Researcher: The target is a restriction endonuclease from Oxalobacteraceae, possibly just one domain of it. Its sequence is: MSLKKLRQLRRQAFEKQNHLCYYCKLPMWEQDQQQFARGQGVPARLVKYGRCTAEHLVARKDGGRDLPENIVAACLWCNASRHRGRQHCAPDPTAYKTRVSQLVGQGIWHPVIASKLARALT

The starting binder is a nanobody, numbered sequentially along its chain: QVQLVESGGGLVQPGGSLRLSCAASGFTDPPFAMGWYRQAPGKQRELVARFDILSGIIYADSVKGRFTISGDNAKNTVYLQMNSLKPEDTAVYYCNAETMNDENYRGFIHYWGQGTQVTVSS

Predicted complex (target, then binder):
């Protein structure tokens, strides 16, 4: 029940967002990763990071529900990175979106466009 | 597969300097974060210095101004420059890398080196 509803909400958000990630604004894919890799010129090893996922703006562990106002489409990289488990709460979605946009503009956020970790350290 | 090898530890007098190196190999995905932790006898492992691509560089308060984390992209290596060393800096120093779980995405994985001993004494 909840999985089917969540996939429907993700699909609706994906279409509303013109197939672009809510946070980084890069193109996403749902099912055909090889077609996406060819179409976007993305190396096969990196294509997984562009997979469309259901993103809870308020995380489930913080009481977020599977509702249209709480579900956006985000790429695997942005979704996983926001909910990385070092802290009790995920970053505020608005602050995170702003920070991700800044990093994308610097070319150091998403593996599809960013180089290695050491680039960010120099 | 993934391997982290620390070097550069040793015995040094108070006020001295050491430079630790962590050679990284076997990564198929770029790490989200890399850093240094330390563990003194009878104490818990603690963060020393860490870089991640979202938050930037973070230092433990006890080492700020004395230690500097850096990287060399050409050598796939992360460094810890330790200046003004004190006896309380005596510990085993561990390199850590944090990456997204590649196979079935279930979060982030930490990889640890074997450690290098740093001893600060007269």
């Amino acid at each position: 029940m909840s999985l089917k509803k969540l996939r429907q909400l993700r699909r609706q958000a994906f279409e509303k967002q013109n197939h672009l990630c809510y946070y980084c604004k890069l193109p996403m894919w749902e099912q055909d990763q090889q077609q996406f890799a060819r179409g976007q010129g993305v190396p096969a090893r990196l294509v997984k990071y562009g997979r469309c996922t259901a993103e809870h703006l308020v995380a489930r562990k913080d009481g977020g529900r599977d509702l249209p106002e709480n579900i956006v489409a985000a790429c695997l990289w942005c979704n996983a990175s926001r909910h990385r488990g070092r802290q009790h709460c995920a970053p505020d979605p608005t602050a995170y979106k702003t920070r991700v946009s800044q990093l994308v503009g610097q070319g150091i956020w998403h593996p599809v466009i960013a180089s290695k970790l050491a680039r960010a350290l120099t | 597969q993934v391997q982290l090898v620390e070097s550069g530890g040793g015995l040094v007098q108070p006020g001295g300097s050491l430079r630790l190196s962590c050679a990284a190999s076997g990564f198929t995905d770029p790490p989200f974060a890399m850093g240094w932790y330390r563990q003194a006898p009878g104490k818990q492992r603690e963060l020393v210095a860490r870089f991640d691509i979202l938050s930037g560089i973070i230092y433990a308060d006890s080492v700020k101004g004395r230690f500097t984390i850096s990287g060399d992209n050409a050598k796939n290596t992360v460094y810890l420059q330790m200046n003004s060393l004190k006896p309380e800096d005596t510990a085993v120093y561990y390199c850590n890398a944090e990456t997204m779980n590649d196979e079935n995405y279930r979060g982030f994985i930490h990889y640890w080196g074997q450690g290098t001993q740093v001893t600060v004494s007269s």

Where does it sit?

Modeller: On a largely helical surface, where the target's Tyr49, Leu76, Trp77 and Trp109 offer nonpolar contact and Lys48 and Arg84 bring positive charge. Every structure and outcome here is computed by prediction, and nothing is measured in a lab.

Researcher: What do p.Ile53Tyr in CDR2 and p.Asp102Arg in CDR3 do?

Modeller: Predicted binding is greatly reduced. Originally, binder Ile53 rests against the target's Trp77 and Trp109, and Asp102 forms a salt bridge with target Lys48. The variant has no reliable placement, so crowding by tyrosine and repulsion of arginine are only possibilities. The starting design stays.

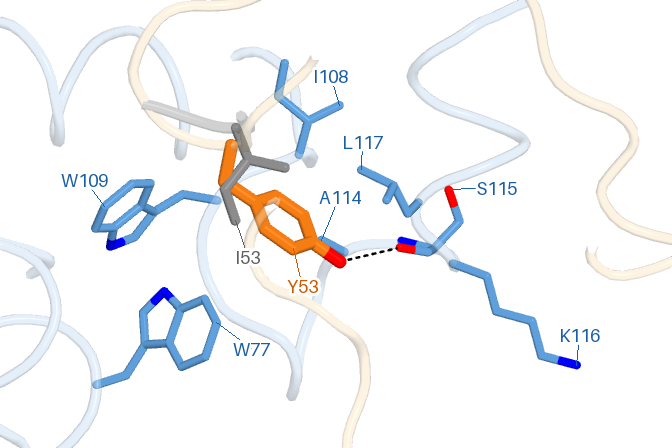
The change p.Ile53Tyr near target Trp77 and Trp109, with the old side chain gray, the new one orange and target residues blue. Dashes in these pictures mark polar contacts in a single prediction; the text follows the consensus of the predictions, so the two can differ.

Researcher: What about p.Leu54Tyr in CDR2 with p.Gly107Asp in CDR3?

Modeller: Predicted binding is improved. Tyr54 keeps leucine's contacts with target Tyr96 and Trp109 and the backbone hydrogen bond to Arg99, while adding packing against Pro91 and Arg99. Asp107 grazes target Arg86, where glycine had no lasting contact, and binder Arg106 engages target Asn79, His83 and Gly85. Either change could be responsible, and both carry forward.

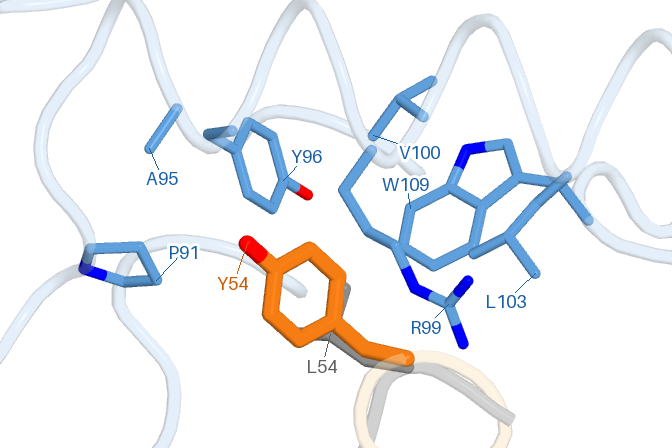
The change p.Leu54Tyr among target Pro91, Tyr96, Arg99 and Trp109.

Researcher: And p.Phe51Arg with p.Tyr54Arg, both in CDR2?

Modeller: That comes out behind the best design so far in the prediction. Position 51 loses its hold on target Ala120 and Leu121. Arg54 still touches Trp109 and reaches Trp77, but leaves Pro91, Tyr96 and Arg99 and lies near the like-charged Arg84. The binder shifts, perhaps because positive charges suit these nonpolar contacts poorly.

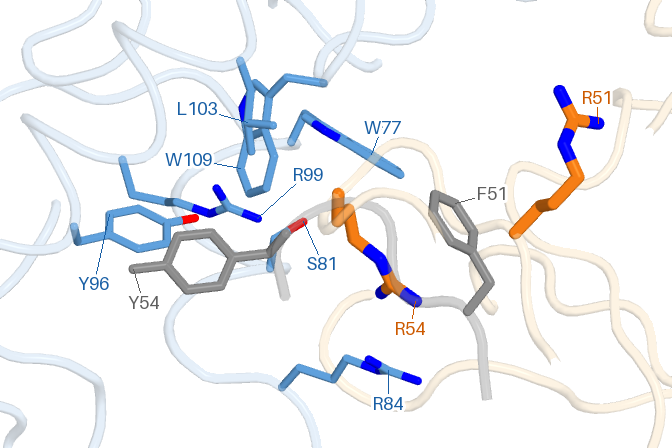
The changes p.Tyr54Arg and p.Phe51Arg, with target Trp77, Arg84, Tyr96 and Trp109.

Researcher: Suppose we combine p.Pro31Ile in CDR1 with p.Tyr54Leu?

Modeller: Predicted binding is essentially unchanged, so neither is kept. Ile31 gives up proline's contact with target Leu117. Leu54 loses the packing against Pro91 and Arg99 but retains Tyr96, Trp109 and the backbone hydrogen bond, which may be enough here.

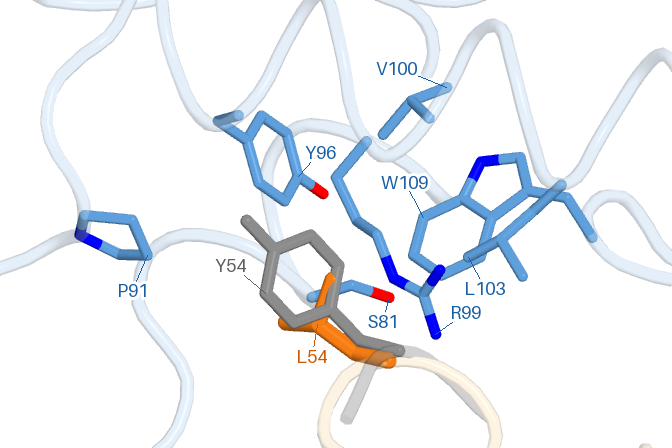
The change p.Tyr54Leu beside target Pro91, Tyr96, Arg99 and Trp109.

Researcher: How does p.Tyr54Ile fare with p.Arg106Gly in CDR3?

Modeller: It falls far behind in the prediction, with no dependable arrangement of the complex. Glycine cannot reproduce the side-chain contacts of binder Arg106 around target Asn79 and His83, and may loosen the loop. Isoleucine, branching close to the backbone, might also fit near target Tyr96 and Trp109 less well than tyrosine or leucine.

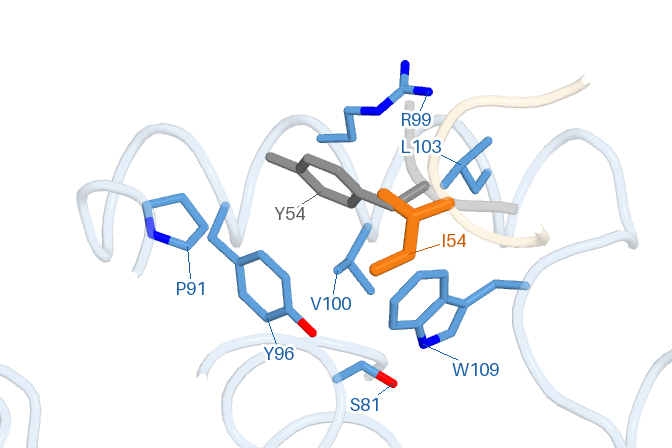
The change p.Tyr54Ile, with target Tyr96, Arg99 and Trp109.

Researcher: What happens with p.Pro31Ile and, in CDR3, p.Phe108Trp?

Modeller: This variant comes out ahead in the prediction, and both changes are kept. Ile31 again leaves target Leu117. Trp108 covers Ser81 as well as the Ala80 and Arg84 that phenylalanine touched, plausibly thanks to its larger ring system. Nearby, binder Pro30 meets target Trp77 and binder Asp102 meets Leu76, though Arg106 lets go of Asn79 and His83. Neither change is isolated.

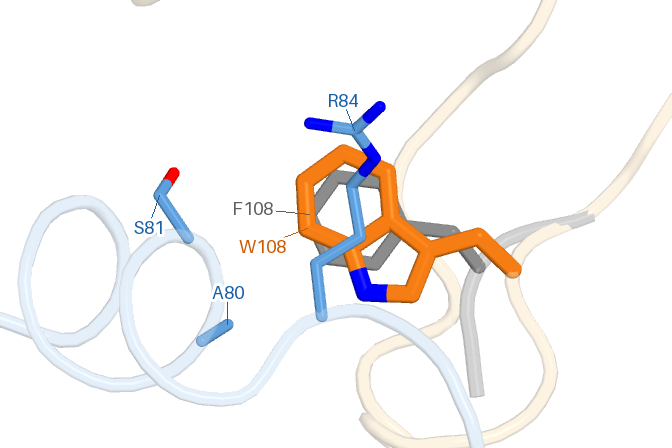
The change p.Phe108Trp next to target Ala80, Ser81 and Arg84.

Researcher: What of p.Phe32Glu in CDR1 with p.Phe51Met?

Modeller: Predicted binding is sharply reduced. Phe32 lay against target Trp77, Ser81, Arg84 and Trp109. Glu32 gains a salt bridge with Arg84 but loses Ser81 and Trp109. Position 51 has no stable contact before or after in this comparison. I suspect the charge pair cannot make up for the aromatic ring, though methionine may contribute.

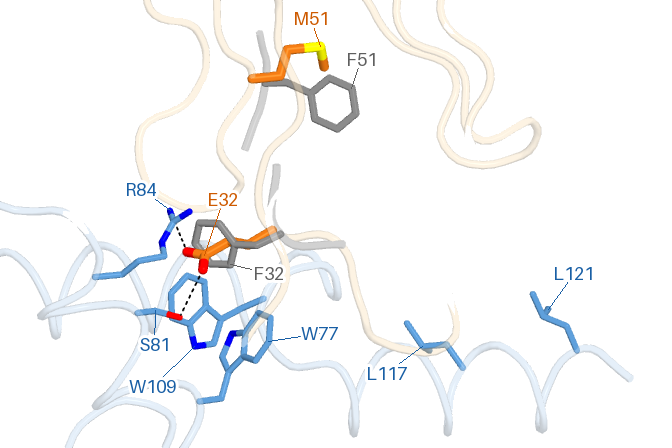
The changes p.Phe32Glu and p.Phe51Met, with target Trp77, Arg84, Trp109 and Leu121.

Researcher: And p.Phe32Tyr together with p.Asp102Glu?

Modeller: Predicted binding is improved, making this the best design so far. Tyr32 keeps a ring against target Trp77, Ser81 and Arg84 but loses Trp109. Glu102 stays on Leu76 without aspartate's salt bridge to Lys48. These contacts do not explain the gain.

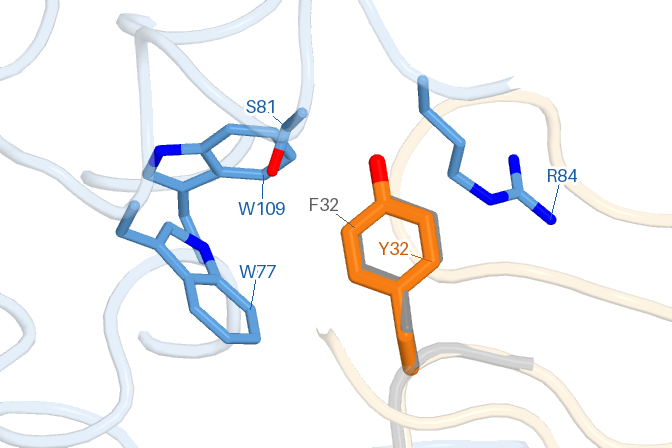
The change p.Phe32Tyr among target Trp77, Ser81, Arg84 and Trp109.

Researcher: How about p.Pro30Ile in CDR1 and p.Ile53Leu?

Modeller: The pair comes out behind in the prediction. Like proline, Ile30 touches target Leu46, Tyr49, Trp77 and Pro111, while Leu53 adds Trp77 and Leu117 to the existing Trp109 contact. The contacts do not account for the loss, but proline's rigidity may help shape CDR1.

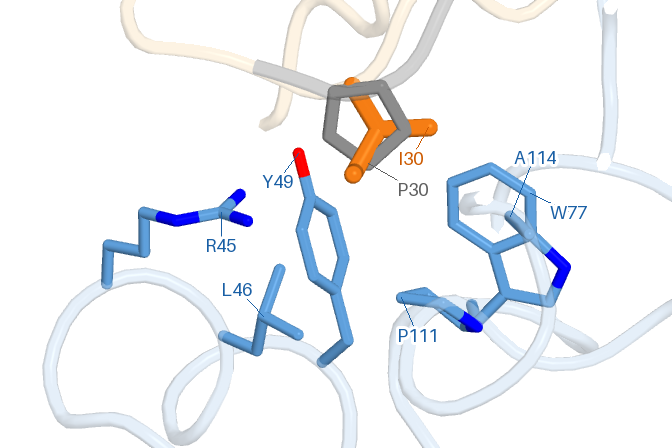
The change p.Pro30Ile near target Leu46, Tyr49, Trp77 and Pro111.

Researcher: What follows from p.Ser55Glu in CDR2 and p.Glu103Asp in CDR3?

Modeller: Predicted binding is about the same, and neither is kept. Serine had no regular partner on the target, and Glu55 only brushes Arg99. Position 103 makes no lasting contact with either acid. Both seem peripheral.

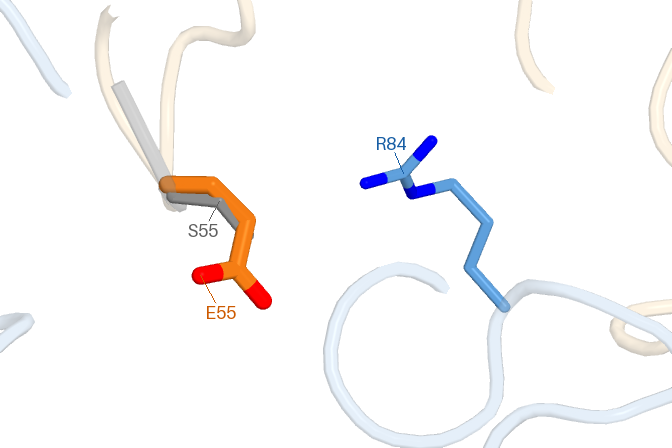
The change p.Ser55Glu, with target Arg84.

Researcher: Does p.Ile53Val with p.Glu102Asp make a difference?

Modeller: The variant comes out level in the prediction. Val53 still meets target Trp109, and Asp102 still meets Leu76. The shorter side chains apparently reach well enough, but the best design so far stays.

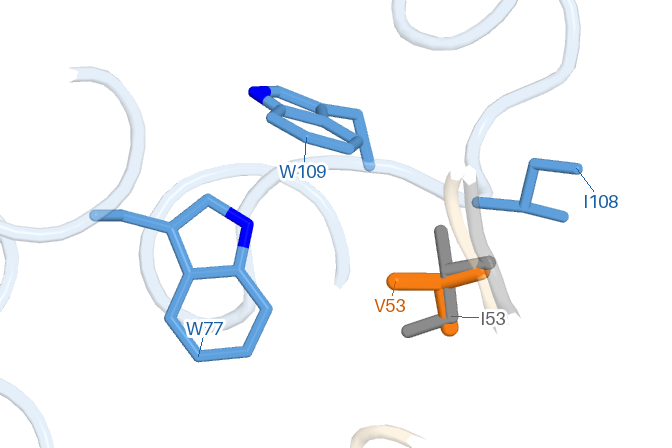
The change p.Ile53Val beside target Trp77, Ile108 and Trp109.

Researcher: What about p.Asp52Glu in CDR2 and p.Tyr105Trp in CDR3?

Modeller: Predicted binding is effectively unchanged, so both are set aside. Glu52 preserves the salt bridge to target Arg84. Trp105 matches tyrosine's packing on Leu76, Asn79, Ala80 and His83, and its backbone hydrogen bond with Gly85. Each retains the original chemistry, which probably explains the tolerance.

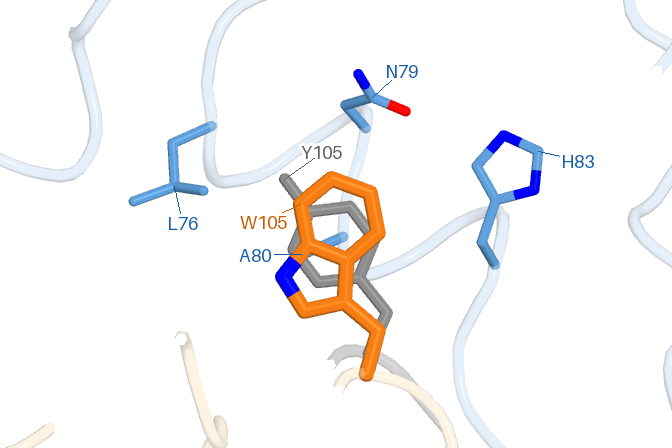
The change p.Tyr105Trp against target Leu76, Asn79, Ala80 and His83.

Researcher: And p.Pro30Leu with p.Glu98Gln in CDR3?

Modeller: Here predicted binding is greatly reduced. Leu30 keeps target Trp77 and Pro111 but loses Leu46 and Tyr49. Neutral Gln98 makes a hydrogen bond to Arg84 in place of glutamate's salt bridge. Losing proline's shape, losing the charge pair, or both could explain it.

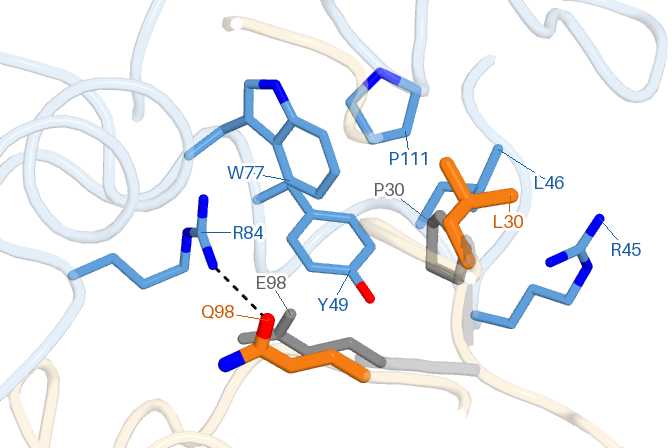
The changes p.Pro30Leu and p.Glu98Gln, with target Leu46, Tyr49, Trp77 and Arg84.

Researcher: How do p.Tyr54Trp and p.Asp107Lys compare?

Modeller: They come out behind in the prediction. Trp54 trades target Pro91 for Leu103 and keeps tyrosine's other contacts. Asp107 by now forms a salt bridge with target Arg86, whereas Lys107 puts a positive charge beside it. Repulsion seems the likelier cause, though tryptophan's bulk cannot be excluded.

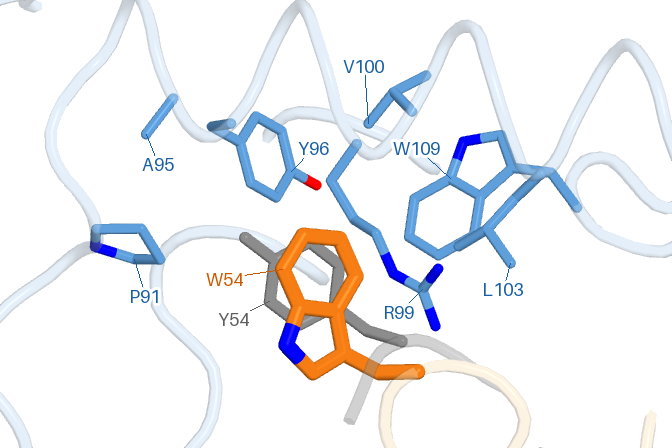
The change p.Tyr54Trp among target Pro91, Tyr96, Leu103 and Trp109.

Researcher: What does p.Tyr54Leu do alongside p.Glu102Asp?

Modeller: Predicted binding is roughly unchanged, and neither is kept. Leu54 again holds target Tyr96, Trp109 and the backbone hydrogen bond while shedding the packing on Pro91 and Arg99. Asp102 keeps Leu76 and regains the Lys48 salt bridge. Both positions seem to accept either residue, unless the effects cancel.

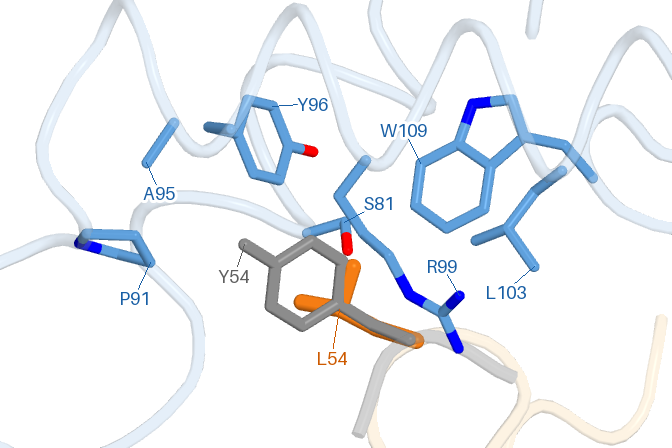
The change p.Tyr54Leu, with target Pro91, Tyr96, Arg99 and Trp109.

Researcher: Which design is best overall?

Modeller: The one carrying p.Pro31Ile, p.Phe32Tyr, p.Leu54Tyr, p.Asp102Glu, p.Gly107Asp and p.Phe108Trp. It is far ahead of the start in predicted binding, with a confidently modelled interface. Its sequence is: QVQLVESGGGLVQPGGSLRLSCAASGFTDPIYAMGWYRQAPGKQRELVARFDIYSGIIYADSVKGRFTISGDNAKNTVYLQMNSLKPEDTAVYYCNAETMNEENYRDWIHYWGQGTQVTVSS

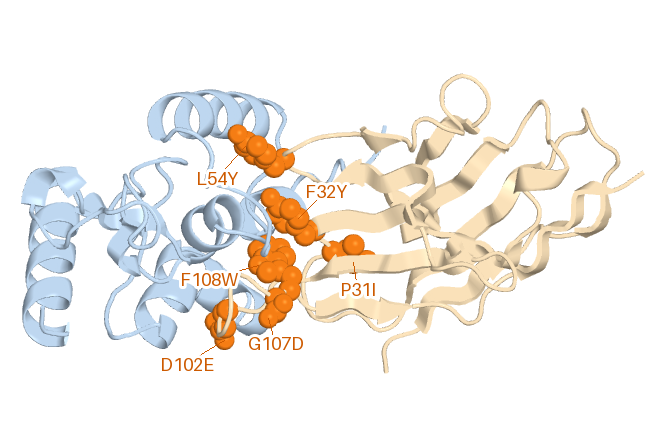
The final complex, with the target pale blue, the binder pale orange and side chains that differ from the start as orange spheres.

Researcher: So what does this target want from a binder?

Modeller: The predictions favor nonpolar packing with acids placed against the target's arginines, although paired changes leave individual contributions uncertain. Binder Tyr32 and Trp108 lay rings along target Ser81 and Arg84, and Pro30 sits against Leu46, Tyr49, Trp77 and Pro111. Near target Trp109, position 53 takes isoleucine or valine and position 54 tyrosine or leucine. Position 105 accepts tyrosine or tryptophan against Leu76 and His83.

For charge, they favor acids at binder positions 52 and 98 facing target Arg84, and at 107 facing Arg86, with either acid at 102. Binder Asp29, paired with target Lys48, and Met100, against Trp77, persist but were never varied.

They argue against positive charges at binder positions 51, 54, 102 and 107, an acid at 32, tyrosine at 53, and replacing Pro30, Glu98 or Arg106. Extra contacts alone do not guarantee better predicted binding.